The target is a UPF0033 domain-containing protein from Gammaproteobacteria, possibly a single domain of it, with the sequence: MAERILDASGLRCPMPLLKTKLELSSMLPGEELEVIATDAGSARDIPAFLKLSKHQLVSSTEADGCFRFVIKCGG

The starting binder is a nanobody (VHH), numbered sequentially along its chain: QLQLVESGGGLVQAGGSMRLSCAASGSISGYIMGWHRQAPGKQRELVAAIFDGDIYYDDSVKGRFTISRDNTKNTVYLQMNSLKVEDTAVYYCARHHYFGGSYDYWGQGTQVTVSS

Predicted starting complex, target first:
Amino acid sequence: MAERILDASGLRCPMPLLKTKLELSSMLPGEELEVIATDAGSARDIPAFLKLSKHQLVSSTEADGCFRFVIKCGG
Amino acid sequence: QLQLVESGGGLVQAGGSMRLSCAASGSISGYIMGWHRQAPGKQRELVAAIFDGDIYYDDSVKGRFTISRDNTKNTVYLQMNSLKVEDTAVYYCARHHYFGGSYDYWGQGTQVTVSS
């Protein structure tokens, strides 16, 4: 499995979503990206963006103000 | 169709300064405006971005680079100080939509070369 991690902790809107979009655009279909964010607004916006995209949200977890998304690149 | 045109690149000695400009053919208000760079053999990376009143810098350029914009001229700037050889890259201006189906727009890029 590709083990790509994007650490967007400490970043405010719009940066976690922007960086997620940019990272996914450089990936091959089927590769997985883990995104770490601490901004609550971004934690809502990332899943919403994925619903409009070909990418798949594989998992979503929250602990201690840290949001972790695993995303499968869909092309 | 929005056009973004970068200018101001060139050759500069390490420790020097350079100011890049990005002229947009349409409004930049309400969008994320970003400067990206691509060094030889590397992937393009986000260097700085400005959205409304919020500004982001990559850690490698903090304290050295300053992004700014003039919405009345639809122009975004990147002031680069204390340049290092590692800053050598093609610099691209981009207009990003935060949310929804609008396309991102990219300039053609301007070469910045920092010599030791």
């Amino acid at each position: 499995m590709a083990e790509r991690i994007l650490d967007a902790s400490g970043l405010r809107c719009p940066m976690p979503l922007l960086k997620t979009k940019l990272e996914l655009s450089s990936m091959l279909p089927g590769e997985e990206l883990e995104v770490i964010a601490t901004d609550a607004g971004s934690a809502r916006d990332i899943p919403a963006f994925l619903k409009l995209s070909k990418h798949q949200l594989v998992s979503s977890t929250e602990a201690d103000g840290c949001f972790r998304f695993v995303i499968k690149c869909g092309g | 169709q929005l056009q973004l045109v970068e200018s101001g690149g060139g050759l500069v000695q390490a420790g020097g300064s350079m100011r890049l400009s990005c002229a947009a053919s349409g409004s930049i208000s309400g969008y994320i405006m970003g400067w990206h760079r691509q060094a030889p053999g590397k992937q393009r990376e986000l260097v700085a971005a400005i959205f409304d009143g919020d500004i982001y810098y990559d850690d490698s350029v903090k304290g050295r680079f300053t992004i700014s914009r003039d919405n009345t001229k639809n122009t975004v700037y990147l002031q680069m100080n204390s340049l290092k050889v590692e800053d050598t890259a093609v610099y691209y201006c981009a207009r990003h939509h935060y949310f929804g189906g609008s396309y991102d727009y990219w300039g053609q890029g301007t070469q910045v070369t920092v010599s030791s």

All structures and binding changes described here come from computational assessment of predicted interfaces, and none is measured.

Trial 1 combines Y56I in CDR2 with F99E in CDR3. Relative to the starting template, this variant is predicted to bind far worse. In the template, Y56 rests against target L11 and M15 and hydrogen-bonds to K19, while F99 lies against target L17, D45, A48 and F49. The variant cannot be placed reliably on the target. Isoleucine cannot make the hydrogen bond, and glutamate would bring a negative charge to a largely nonpolar patch beside target D45, so either mutation could be responsible.

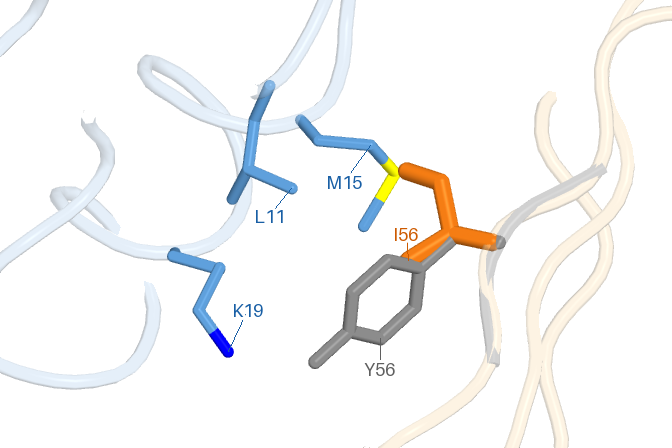
Y56I is shown near target L11, M15 and K19 with the variant laid onto the template's pose, the old side chain in gray, the new one in orange and target residues in blue. In every panel, a dashed line is a polar contact in that particular model; a bond that most other predictions lack is treated as absent in the text.

Trial 2 introduces G101D in CDR3. Following this mutation, the binder is predicted to bind about as strongly as before. G101 has no consistent contact with the target, whereas D101 reaches target S53. This added contact apparently contributes little, and the template is unchanged.

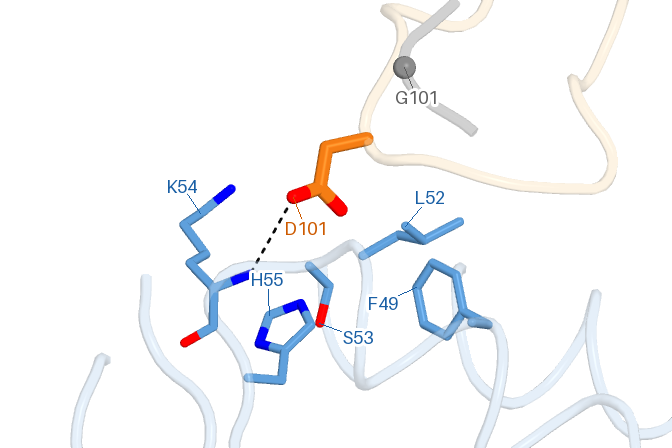
G101D is shown near target F49, L52, S53, K54 and H55, with the old binder laid onto the new pose.

Trial 3 pairs F51Y with Y56W, both in CDR2. With these mutations adopted, the target is expected to be held more tightly. Y51 sits against target P14, as F51 does. W56 keeps the contact with target M15 but gives up the tyrosine's contact with L11 and its hydrogen bond to K19. The broader indole ring may cover the methionine well enough to outweigh those losses, although this trial does not separate the two mutations. Both are carried into the new template.

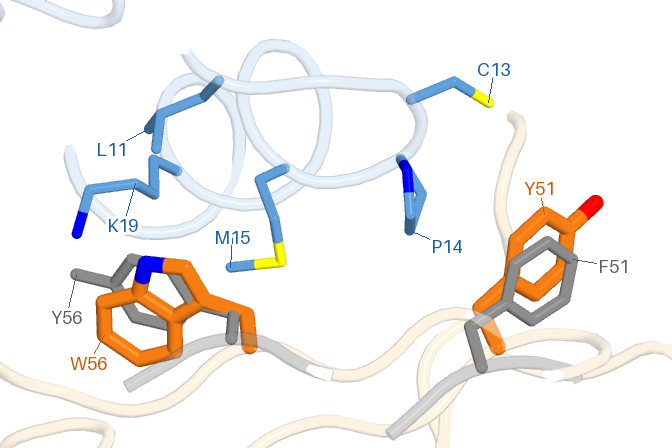
Y56W and F51Y are shown with target L11, C13, P14, M15 and K19.

Trial 4 makes G100M in CDR3. Predicted engagement of the target by this variant remains essentially unchanged. G100 only grazes target K21 and F49, and M100 only grazes K21. The long, flexible side chain seems to find no surface to settle on, and the mutation is not kept.

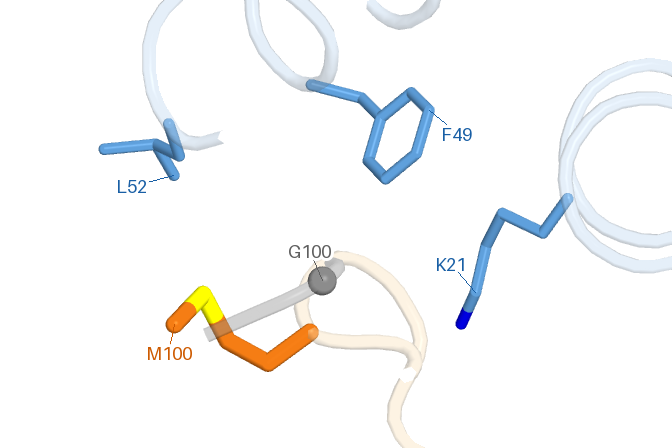
G100M is shown with target K21, F49 and L52.

Trial 5 combines W56Y in CDR2 with F99Y in CDR3. Relative to the template, this variant is predicted to bind worse. Where W56 contacts target M15, Y56 contacts both M15 and K19 and restores the hydrogen bond to the lysine. In this template F99 lies against target D45 and F49, whereas Y99 holds no stable contact. The smaller ring at position 56, the extra hydroxyl at position 99, or both may account for the decline. Neither is retained.

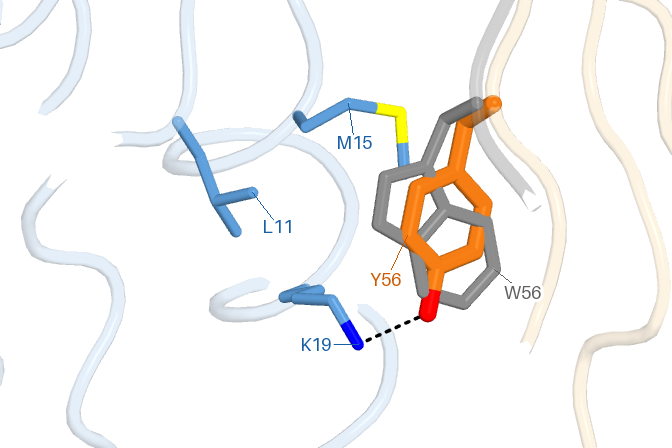
W56Y is shown with target L11, M15 and K19.

Trial 6 introduces A49G in CDR2. Following this mutation, the binder is predicted to bind more weakly. Binder A49 touches target M15, the same helical residue that W56 covers, and G49 loses that contact. Even a methyl group thus appears to help enclose the methionine, though the added backbone freedom of glycine could also matter. The template keeps its alanine.

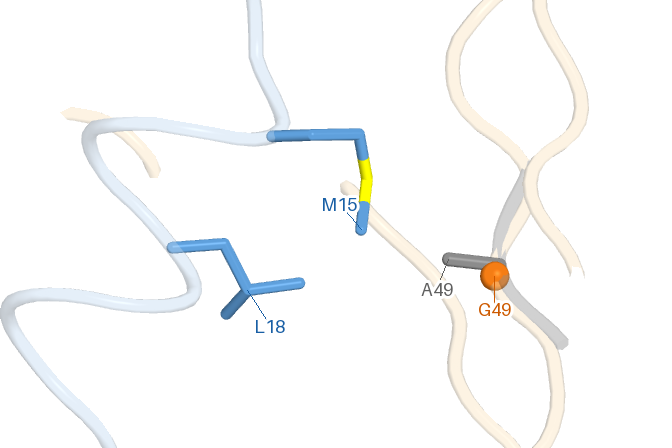
A49G is shown with target M15 and L18.

Trial 7 pairs I32Y in CDR1 with H96R in CDR3. Should these mutations be adopted, the target is expected to be held far more weakly. Both original residues meet target L18, and I32 also meets P14. No reliable binding arrangement emerges for the variant. Two larger side chains converging on the same leucine may crowd it, and arginine would also place a charge against a nonpolar surface. Their separate effects are unknown, and both are set aside.

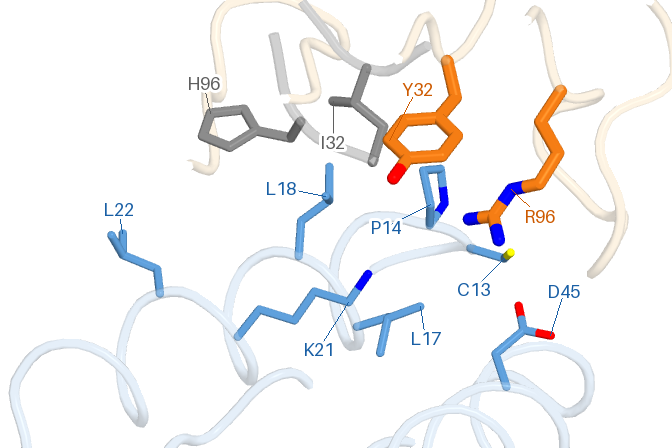
I32Y and H96R are shown with target C13, P14, L17, L18, K21, L22 and D45.

Trial 8 combines I32M in CDR1 with D54M in CDR2. Computed engagement of the target falls sharply. M32 retains the isoleucine's contacts with target P14 and L18. At position 54, the salt bridge to target R12 gives way to a methionine contact with P14. These contacts do not clearly explain so large a drop. A flexible methionine may fit less well than the branched isoleucine, or M54 may disturb the packing around the proline. The template stands.

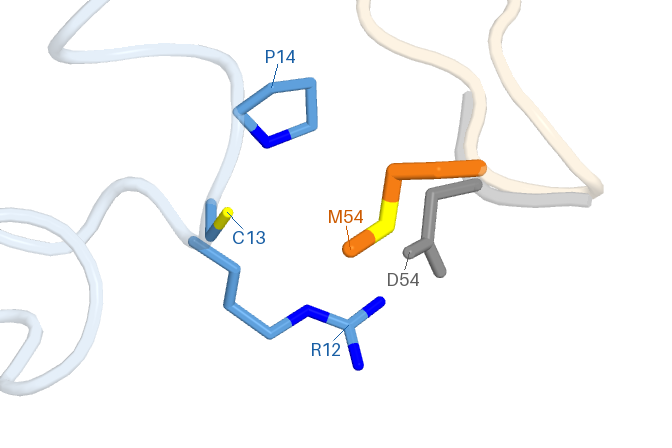
D54M is shown with target R12, C13 and P14.

Trial 9 changes adjacent CDR3 residues through Y98G and F99Y. Relative to the template, this variant is expected to bind far worse. Y98 normally nestles among target C13, P14, L17 and D45 and hydrogen-bonds to D45, with F99 alongside on target D45 and F49. The variant has no dependable modelled position on the target. Glycine removes a ring that spans the target's loop and helices, which plausibly unseats CDR3, but F99Y may share in the effect. Neither mutation is kept.

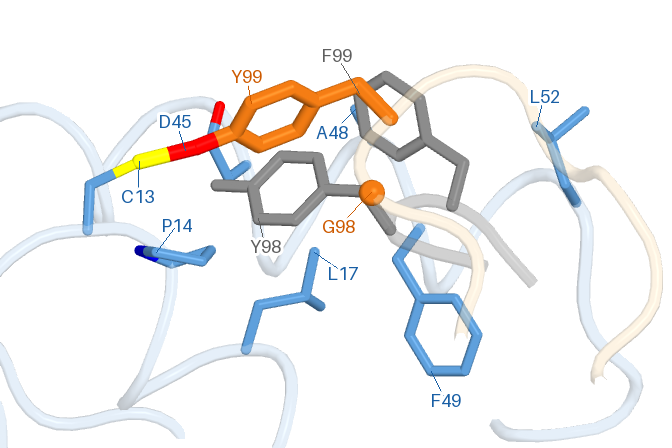
F99Y and Y98G are shown with target C13, P14, L17, D45, A48, F49 and L52.

Trial 10 makes H97Y in CDR3. Following this mutation, predicted binding is weaker. H97 and Y97 both form a backbone hydrogen bond with target K21, so the contacts do not account for the difference. The side chain may instead influence the shape of CDR3. Histidine stays in the template.

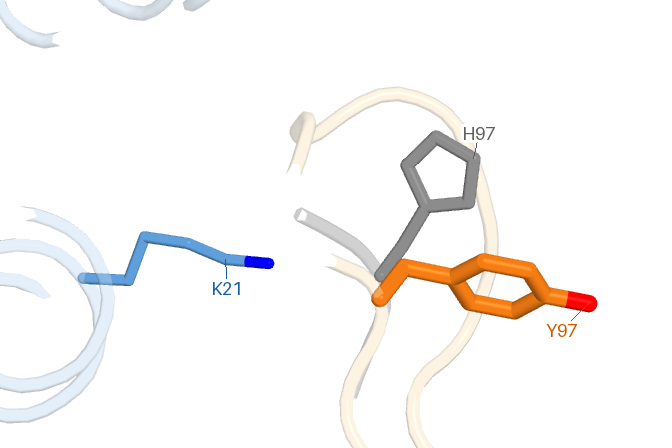
H97Y is shown with target K21.

Trial 11 pairs Y51T in CDR2 with Y98H in CDR3. With both in place, the target is expected to be held more weakly. T51 still touches target P14, as the tyrosine does. H98 also keeps P14 but loses target C13, L17 and D45, including the hydrogen bond. The shorter histidine probably cannot span this site, although the loss of the ring at position 51 may contribute too. The template keeps both tyrosines.

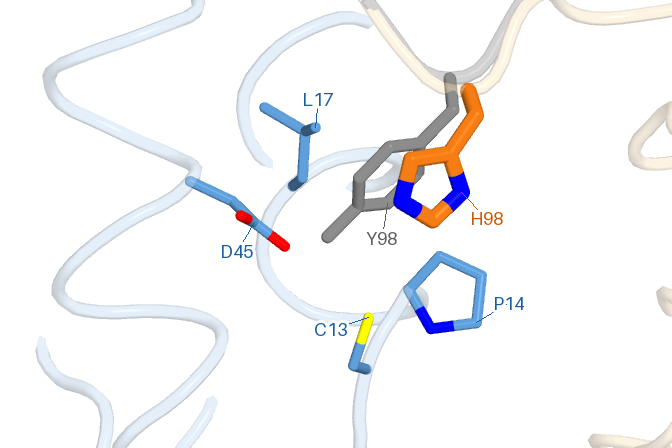
Y98H is shown with target C13, P14, L17 and D45.

Trial 12 combines Y51T in CDR2 with D104G in CDR3. Modelled engagement of the target drops steeply. In the template, Y51 rests on target P14 and D104 only brushes target K21, while the variant cannot be positioned with confidence. So slight a contact at position 104 explains little. Glycine near the base of CDR3 might loosen the loop and compound any cost of the smaller residue at position 51. Both mutations are dropped.

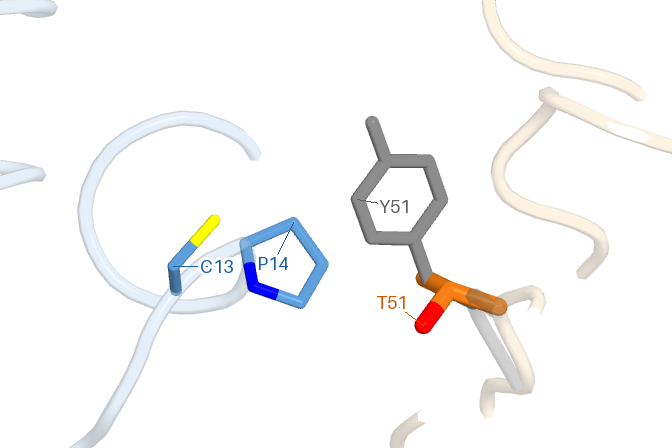
Y51T is shown near target C13 and P14, with the variant laid onto the template's pose.

Trial 13 introduces Y98Q alone in CDR3. Relative to the template, the variant is predicted to bind far worse. Q98 touches only target P14, giving up the tyrosine's contacts with C13, L17 and D45 and its hydrogen bond to D45. Glutamine can form hydrogen bonds, so polarity alone seems insufficient here. The site appears to suit a rigid ring that covers nonpolar surface while delivering a hydroxyl to the aspartate. Y98 is retained.

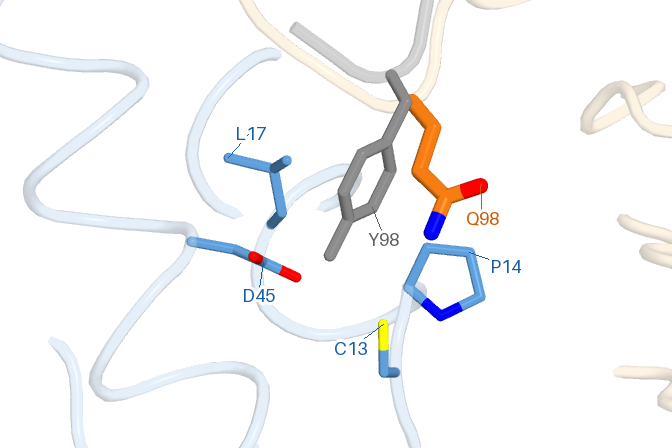
Y98Q is shown with target C13, P14, L17 and D45.

Trial 14 makes G100Y in CDR3. Following this mutation, the binder is predicted to bind more strongly. Where glycine only skims target K21 and F49, Y100 settles against target L52 on a helix. The ring probably extends the nonpolar surface buried by binder Y98 and F99. Methionine at this position makes no such contact in trial 4, which suggests that shape matters as well as added bulk. G100Y joins the template.

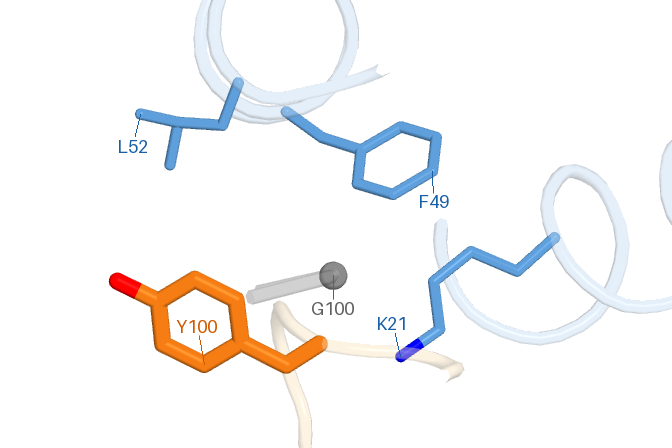
G100Y is shown with target K21, F49 and L52.

Trial 15 applies W56Y alone in CDR2. Should it be adopted, the target is expected to be held far more weakly. Y56 keeps the contact with target M15 and adds one with L11 and a hydrogen bond to K19, but binder A49 loses its own contact with M15. Tryptophan may therefore support a closer fit around the methionine that is worth more than the hydrogen bond. This also points to Y56W as a contributor in trial 3, and W56 stays.

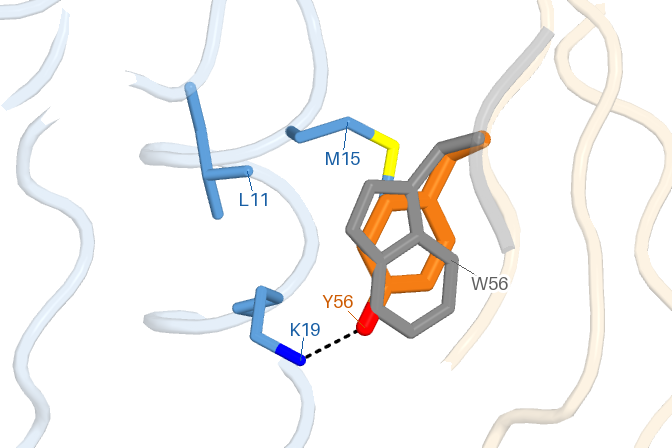
W56Y is shown beside target L11, M15 and K19.

Trial 16 introduces D54Q in CDR2. Predicted engagement of the target strengthens. D54 forms a salt bridge with target R12, whereas Q54 makes only glancing contact with R12 and C13, so the contacts do not explain the gain. One possibility is that the salt bridge barely repays the cost of stripping water from the aspartate, making a neutral amide easier to accommodate beside this target loop. D54Q is carried forward.

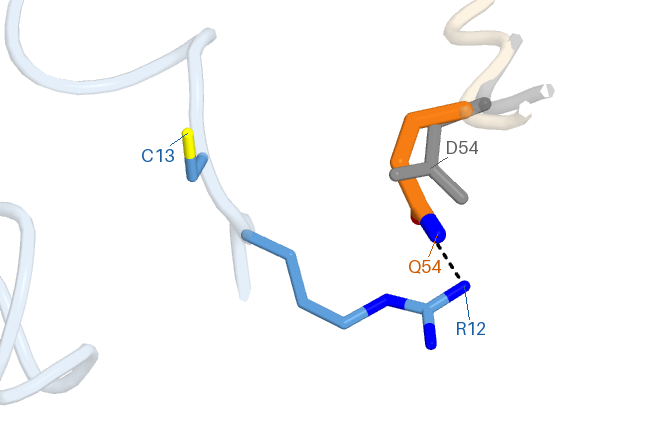
D54Q is shown with target R12 and C13.

Trial 17 applies G101D in CDR3 to the updated template. Relative to that template, the variant is expected to bind about the same. G101 lightly touches target K21, and D101 lightly touches K21 and F49. No salt bridge to the lysine appears. As in trial 2, the position seems to tolerate aspartate without benefiting from it, and glycine remains.

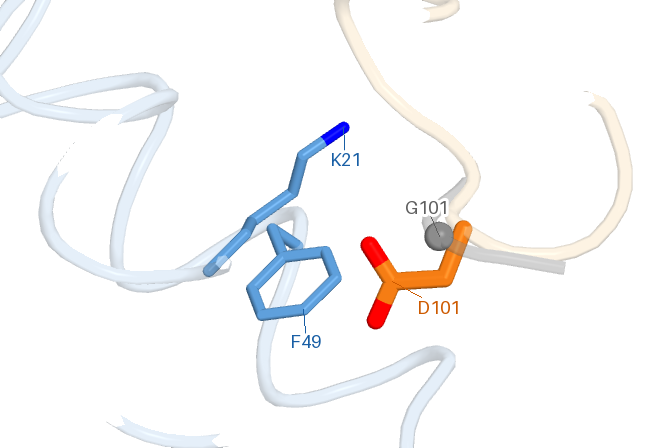
G101D is shown with target K21 and F49.

Trial 18 makes Y100I in CDR3. Following this mutation, the binder is predicted to bind more weakly. The tyrosine's contact with target L52 disappears, and I100 merely brushes target K21. Isoleucine is nonpolar but short and branched, so it probably lacks the reach and flat face of the ring. The template keeps Y100.

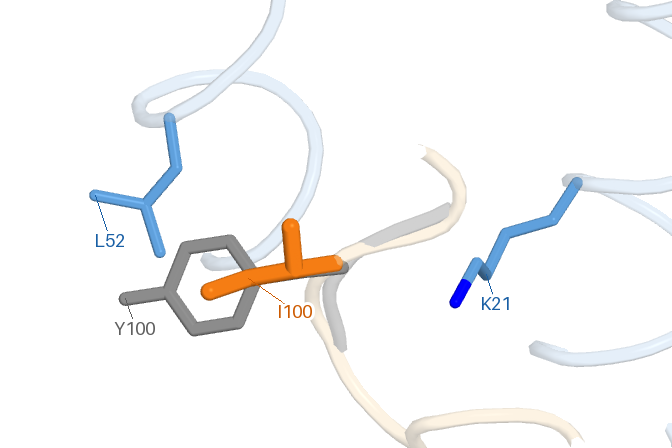
Y100I is shown with target K21 and L52.

Trial 19 pairs Y100D with Y103R, both in CDR3. With these mutations adopted, the target is expected to be held more weakly. D100 loses target L52 and only grazes K21, while neither tyrosine nor arginine at position 103 makes a lasting target contact. Loss of the leucine contact is a plausible cause, in line with trial 18, but an indirect effect of Y103R cannot be excluded. Neither is kept.

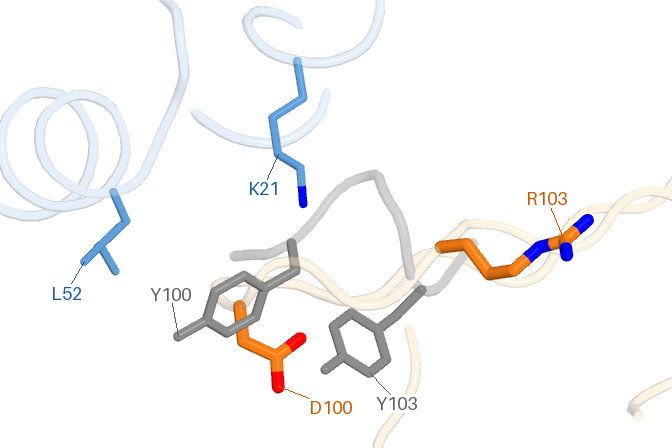
Y100D and Y103R are shown with target K21 and L52.

The best design overall is the variant from trial 16, carrying F51Y, D54Q, Y56W and G100Y. It is predicted to bind far better than the starting nanobody, and its interface is modelled with moderate confidence. Its sequence is: QLQLVESGGGLVQAGGSMRLSCAASGSISGYIMGWHRQAPGKQRELVAAIYDGQIWYDDSVKGRFTISRDNTKNTVYLQMNSLKVEDTAVYYCARHHYFYGSYDYWGQGTQVTVSS

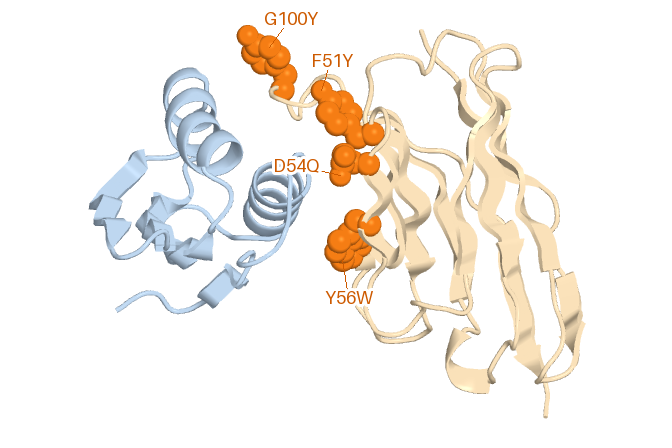
The whole final complex is shown with the target in pale blue, the binder in pale orange and the side chains that differ from the start as orange spheres.

Against this target, the predictions favor a binder that covers a largely nonpolar surface with aromatic rings. In CDR3, they favor tyrosine at position 98, which lies across target C13, P14, L17 and D45, hydrogen-bonds to D45 and, in the best design, forms a backbone hydrogen bond with K21. Beside it, F99 meets target L17, D45, A48 and L52, and tyrosine at position 100 adds further cover on L52. The case for phenylalanine at position 99 is less direct, because it is only ever replaced alongside another mutation.

In CDR2, the predictions favor tryptophan at position 56, against target M15 and K19, and alanine over glycine at position 49, also against M15. Binder Y51 supplies a ring on target P14, although its own contribution is never isolated, and neutral glutamine is preferred to aspartate at position 54. The remaining contacts come from binder I32 on target P14 and L18, H96 on target L18, the backbone hydrogen bond between H97 and target K21, and the unvaried framework residues H36 and L46 on target L22.

The predictions disfavor smaller side chains at binder positions 49, 56 and 98, nonaromatic replacements for Y100, and tyrosine at position 97. Paired mutations also argue for caution with changes at positions 32, 96 and 99 and with glycine at position 104. Aspartate at position 101 offers no predicted gain, and a hydrogen bond to target K19 is not worth having at the expense of a close fit around M15.